# Reshaping a minibinder against a DUF3168 domain

The surface that the binder covered on its target, a DUF3168 domain-containing protein, was built mainly from β-strands and loops, with aromatic and aliphatic side chains lying among charged ones. The binder, a 92-residue miniprotein, faced it with its own strands and loops. All structures and binding effects described here were computed rather than measured.

Target sequence: MYNFFIALQKFVNEQKIIPLYYEEASKKASFPYGVISDPIKTKLRYGELVYFDIFIWTTEPNTGIELEKKLQDLIKLLDGKIFSEERAVIYFEEQRPISDPEYTLIKKQMTFSIRLF

Starting binder: GNLPFKLVYYPARNEATLVISKKEAEKLKKELEEIMKKLKGYDPNNVILYIEIDGKDAKIFVALPKEAYKDFLKRIEKLAKENKGSKVEIVN

Each candidate was made from the best design so far, the baseline, and compared with it.

## 1. Lys59Gly

Lys59Gly was predicted to be an improvement. On the binder's fourth strand, the lysine had rested against target Tyr46, which glycine only grazed. Binder Glu52 now met that ring, and Asp54 formed a salt bridge with target Arg45, although some contacts with target Phe117 and Asp79 were lost. Removing a long, positive side chain probably let the acids approach. This candidate became the baseline.

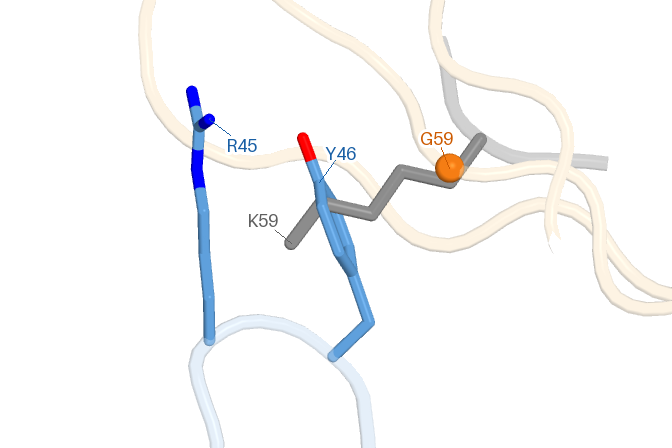
Lys59Gly beside target Arg45 and Tyr46, with the old side chain gray, the new one orange and target residues blue. These views use one predicted model apiece and draw its polar contacts as dashes; the discussion ignores those that don't recur across predictions.

## 2. Arg13His and Asp54Asn

For the Arg13His, Asp54Asn variant, predicted binding weakened sharply. Histidine in the binder's loop still lay against target Tyr91 but lost arginine's salt bridge to Glu93. On the third strand, asparagine likewise kept target Tyr46 but lost the bridge to Arg45. The missing charge pairs were a plausible cause, though their effects could not be separated.

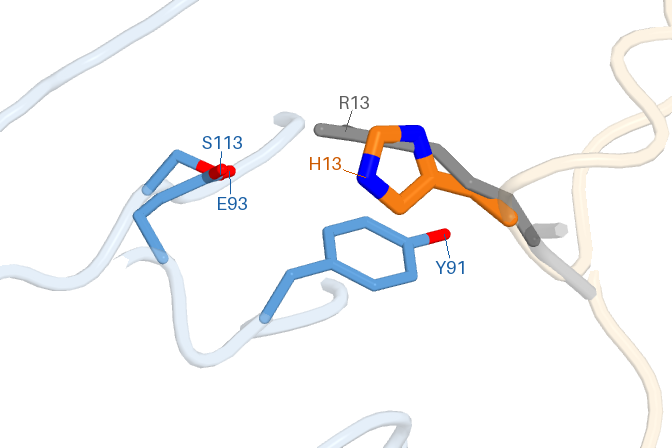
Arg13His with target Tyr91, Glu93 and Ser113.

## 3. Glu52Lys

Glu52Lys was predicted to be highly detrimental relative to the baseline. The glutamate, on the binder's third strand, had leaned on target Tyr46 and hydrogen-bonded to the backbone of Gly47. With lysine, the binder could not be placed reliably. A positive charge may have been poorly suited to a loop that also carried target Arg45.

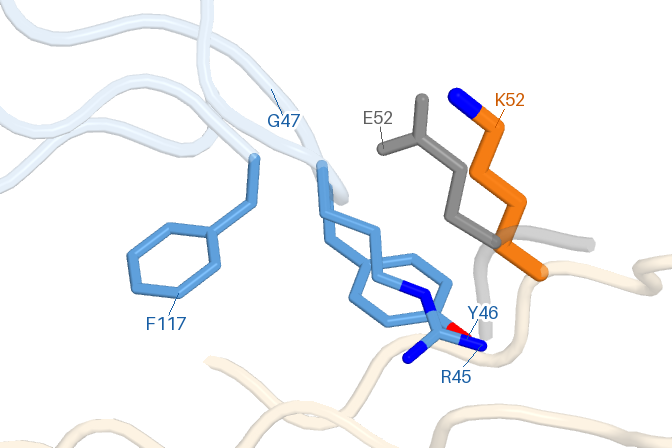
Glu52Lys with target Arg45, Tyr46, Gly47 and Phe117.

## 4. Phe61Gln

Phe61Gln amounted to a neutral change in the predictions. On the binder's fourth strand, glutamine preserved phenylalanine's contact with target Phe117, reached Tyr46 and hydrogen-bonded to Arg115. Elsewhere, binder Val47 lost its backbone hydrogen bond to target Ser84. The position apparently did not need a ring, but the baseline stayed as it was.

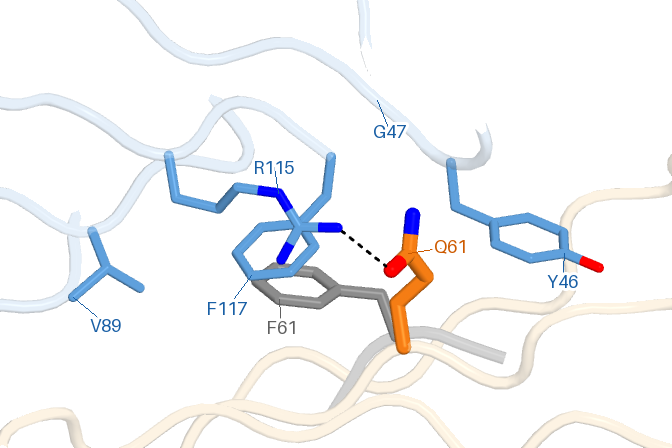
Phe61Gln with target Tyr46, Arg115 and Phe117.

## 5. Arg13Leu, Tyr50Gln and Ala58Leu

With Arg13Leu, Tyr50Gln and Ala58Leu together, computed binding fell steeply, and no dependable arrangement of the complex emerged. The substitutions removed the binder's charge opposite target Glu93, took away a third-strand ring that had lain against target Arg87 and Phe117, and added bulk on the fourth strand near target Tyr46. Any of them could have been responsible.

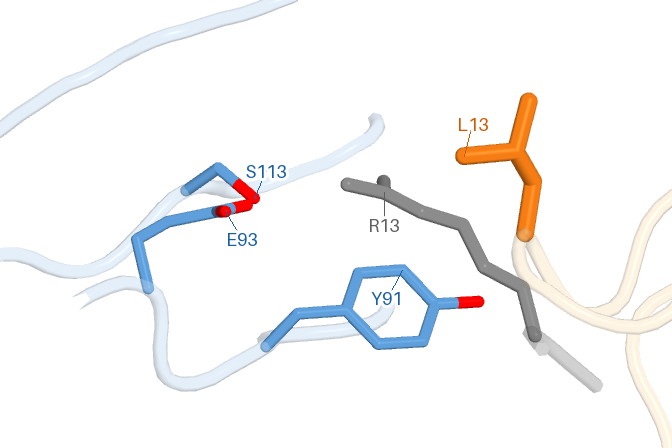
Arg13Leu with target Tyr91, Glu93 and Ser113.

## 6. Met36Leu

Met36Leu was expected to be neutral for binding. Neither side chain, in the binder's first helix, made a lasting contact with the target, which fitted the result. Small shifts elsewhere included the loss of the hydrogen bond from binder Tyr50 to target Arg87. The baseline kept methionine.

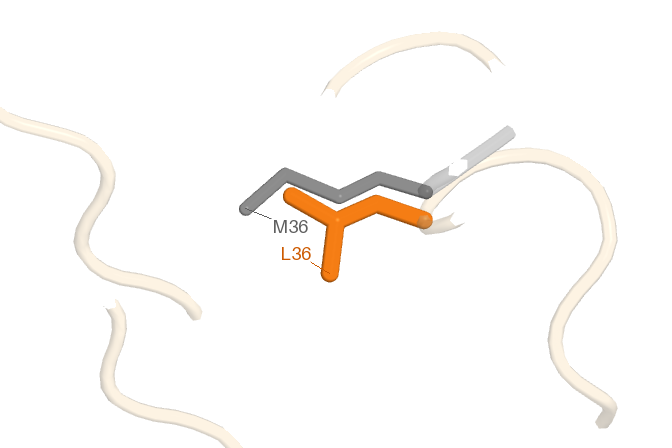
Met36Leu in the binder, with no target residue near enough to be drawn.

## 7. Arg13Tyr

Arg13Tyr was a large predicted setback. Tyrosine maintained the contact with target Tyr91 but could not replace the salt bridge to Glu93. Binder Glu15 also slipped off target Val89 and Tyr91, and binder Lys66 lost its bridge to Asp79. Made alone, this substitution suggested that touching Tyr91 was not enough, and that arginine's charge or flexible reach mattered.

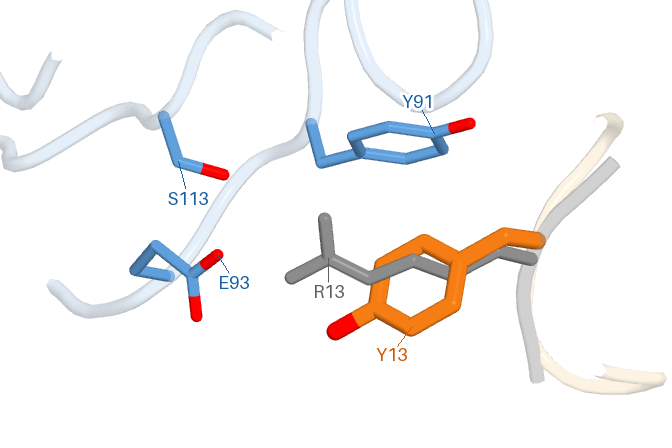
Arg13Tyr with target Tyr91, Glu93 and Ser113.

## 8. Arg13Tyr, Val47His and Glu52Tyr

For the variant combining Arg13Tyr, Val47His and Glu52Tyr, modelled binding was far weaker, and the binder's position was uncertain. Binder Val47 had hydrogen-bonded to target Ser84 through its loop backbone, while Glu52 had engaged target Tyr46 and Gly47. Since Arg13Tyr was already costly alone, little could be inferred about the other two substitutions.

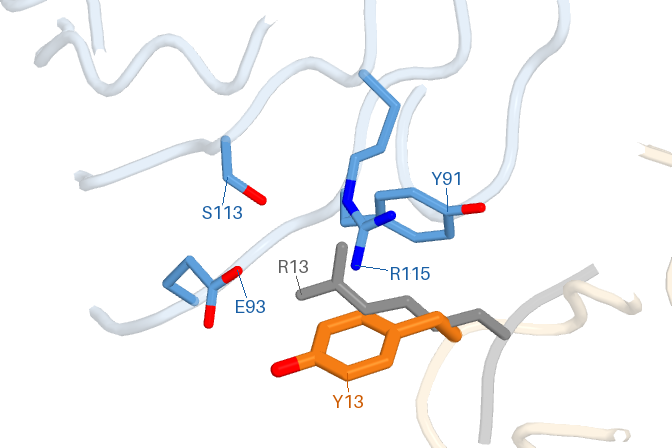
Arg13Tyr with target Tyr91, Glu93, Ser113 and Arg115.

## 9. Tyr50Arg and Glu52Asp

Tyr50Arg with Glu52Asp was predicted to be strongly detrimental, and yielded no trustworthy model of the complex. Arginine replaced the binder's ring beside target Arg87, which could have caused repulsion. Aspartate kept the negative charge but may have been too short to reach target Tyr46 and Gly47. Neither explanation was tested separately.

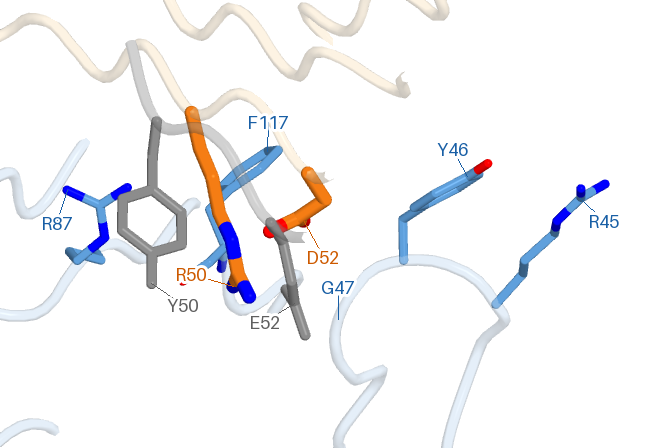
Glu52Asp and Tyr50Arg with target Arg45, Tyr46, Gly47, Arg87 and Phe117.

## 10. Asp54Asn and Ala63Phe

Asp54Asn with Ala63Phe came out as a major setback in the predictions, leaving the binding mode unresolved. Asparagine again removed the binder's charge opposite target Arg45. On the fourth strand, the methyl group of binder Ala63 had sat against target Ile82, where a phenyl ring may not have fitted. The blame could not be divided.

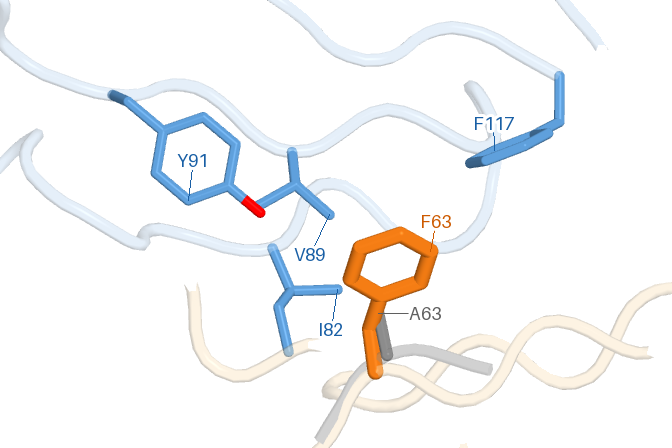
Ala63Phe with target Ile82, Val89, Tyr91 and Phe117.

## 11. Glu15Asp and Tyr50Phe

For the Glu15Asp, Tyr50Phe variant, predicted binding grew stronger. On the binder's second strand, aspartate retained the salt bridge to target Arg115, hydrogen-bonded to Tyr91 through both backbone and side chain, and touched Phe117 instead of Val89. Phenylalanine gave up tyrosine's hydrogen bond to target Arg87 but stayed against Arg87 and Phe117.

The shorter acid may have fitted more snugly, and the hydroxyl seemed dispensable, though neither substitution could be credited alone. Both passed into the baseline.

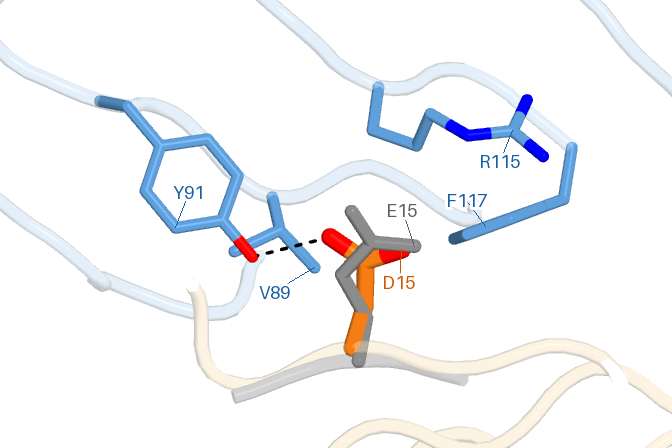
Glu15Asp with target Val89, Tyr91, Arg115 and Phe117.

## 12. Leu18Ile, Val47Ala and Phe61Gln

Leu18Ile, Val47Ala and Phe61Gln were together predicted to be beneficial. Binder residue 18, on the second strand, made no persistent target contact in either form, and residue 47 only brushed target Ile82 and Ser84. Gln61 stayed against target Phe117 and hydrogen-bonded to Arg115 and the Tyr46 backbone. Binder Thr17 also came to touch Tyr46 and hydrogen-bond to Arg115.

This polar network offered a possible explanation, but Phe61Gln alone had been neutral on an earlier baseline, so the gain could be assigned only to the combination. All three were carried forward.

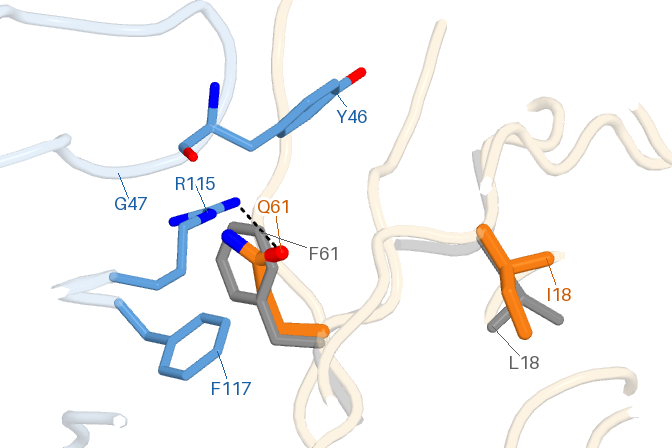
Phe61Gln and Leu18Ile with target Tyr46, Gly47, Arg115 and Phe117.

## 13. Gly59Ala and Leu64Phe

Gly59Ala with Leu64Phe was, by prediction, a neutral change. Alanine restored contact with target Tyr46, while loop residue 64 of the binder still only skimmed target Ile82. Binder Asp54 gained a hydrogen bond to Tyr46, but Glu52 left that ring, Asp57 lost its salt bridge to target Arg45, and Gln61 its hydrogen bond to Arg115. Gains and losses seemed to cancel, and the baseline was retained.

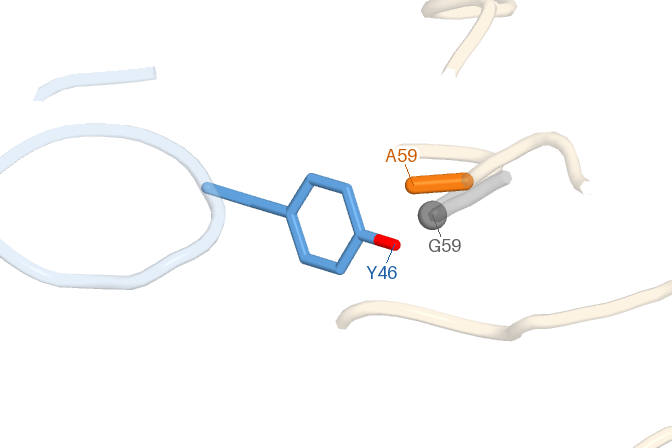
Gly59Ala beside target Tyr46.

## 14. Ile48Ser and Glu52Arg

For the Ile48Ser, Glu52Arg variant, expected binding dropped substantially. On the binder's third strand, isoleucine had spanned target Ile82, Arg87 and Phe117, whereas serine reached only Ile82. Arg52 still touched target Tyr46, but the binder shifted, pulling its Arg13 off target Tyr91 and its Asn14 off Gly80. Lost hydrophobic bulk and the reversed charge could both have contributed.

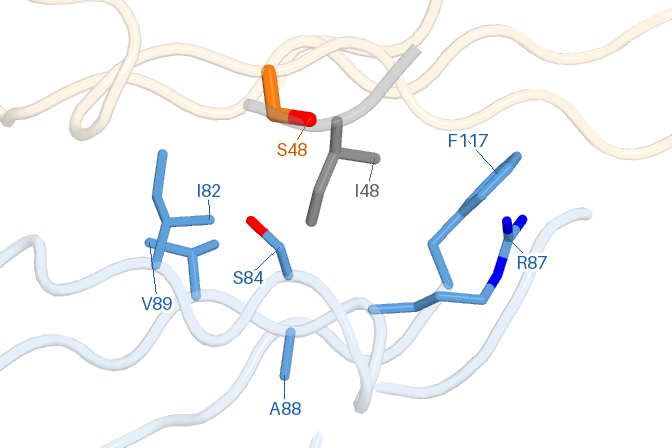
Ile48Ser with target Ile82, Arg87, Ala88 and Phe117.

## 15. Arg13Trp and Asp15Trp

Arg13Trp with Asp15Trp was predicted to be severely detrimental, and the binder had no well-defined position on the target. Arg13 had rested on target Tyr91, while Asp15 had hydrogen-bonded to it and paired with Arg115. Two bulky indoles probably crowded this patch, and neither could supply the lost charges.

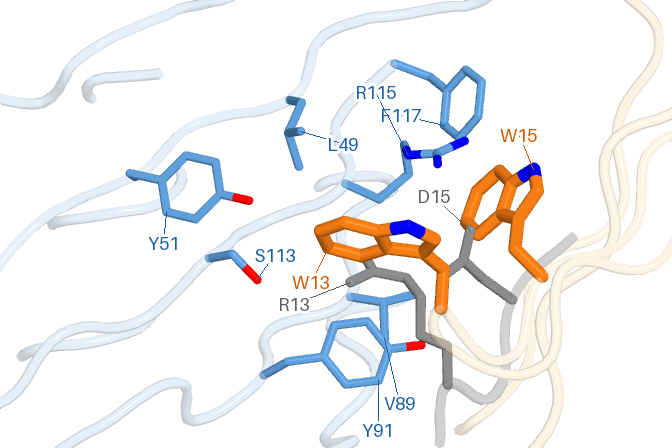
Asp15Trp and Arg13Trp with target Leu49, Val89, Tyr91, Arg115 and Phe117.

## 16. Thr17Leu, Asn45Asp and Asp57Glu

Thr17Leu, Asn45Asp and Asp57Glu added up to a large predicted setback. Leucine on the binder's second strand kept target Tyr46 but lost threonine's hydrogen bond to Arg115. Binder Asp45 preserved its loop's backbone bond to target Ser84, and fourth-strand Glu57 kept the salt bridge to target Arg45, though with less close contact. Binder Lys66 lost its bridge to target Asp79. These modest changes did not fully explain so large a drop.

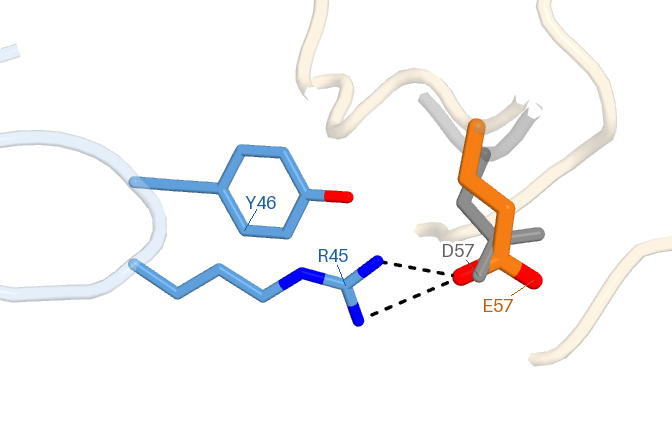
Asp57Glu with target Arg45 and Tyr46.

## The resulting design

The best design was candidate 12, carrying Glu15Asp, Leu18Ile, Val47Ala, Tyr50Phe, Lys59Gly and Phe61Gln. It was predicted to bind far better than the starting binder, with a confidently modelled interface.

Final binder: GNLPFKLVYYPARNDATIVISKKEAEKLKKELEEIMKKLKGYDPNNAILFIEIDGKDAGIQVALPKEAYKDFLKRIEKLAKENKGSKVEIVN

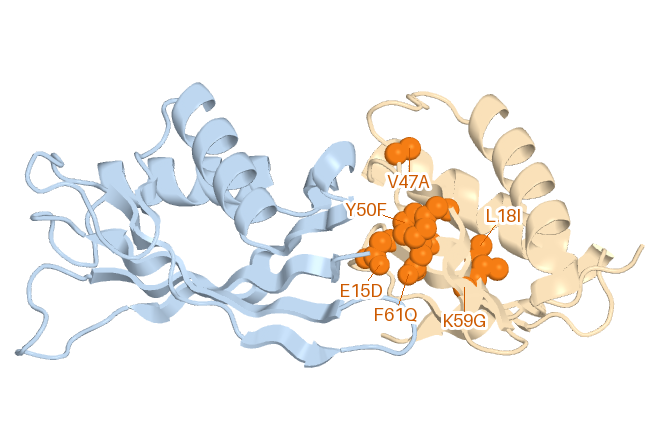
The whole final complex, with the target pale blue, the binder pale orange and side chains that differ from the start as orange spheres.

## What this target wants from a binder

Around target Arg45 and Tyr46, the predictions favored acidic binder residues, Glu52, Asp54 and Asp57, with a small residue at position 59. Around target Tyr91 and Arg115, they favored Asp15 and the hydrogen-bonding Thr17 and Gln61, although phenylalanine was also tolerated at 61. Arginine was preferred at binder position 13, even though its salt bridge to target Glu93 was absent from the final model.

Against target Ile82, Arg87 and Phe117, the favored design placed nonpolar side chains: Ile48, a ring at 50 and a small Ala63. Binder Asn14, Asn45 and Lys66 added polar links to target Gly80, Ser84 and Asp79, respectively.

The clearest things to avoid, by prediction, were lysine at binder position 52 and tyrosine at 13, each very costly alone. Every other replacement at those positions also fared poorly, as did neutralizing Asp54, shrinking Ile48, enlarging Ala63 or putting bulky residues at 15 and 17, but these warnings came only from combined substitutions.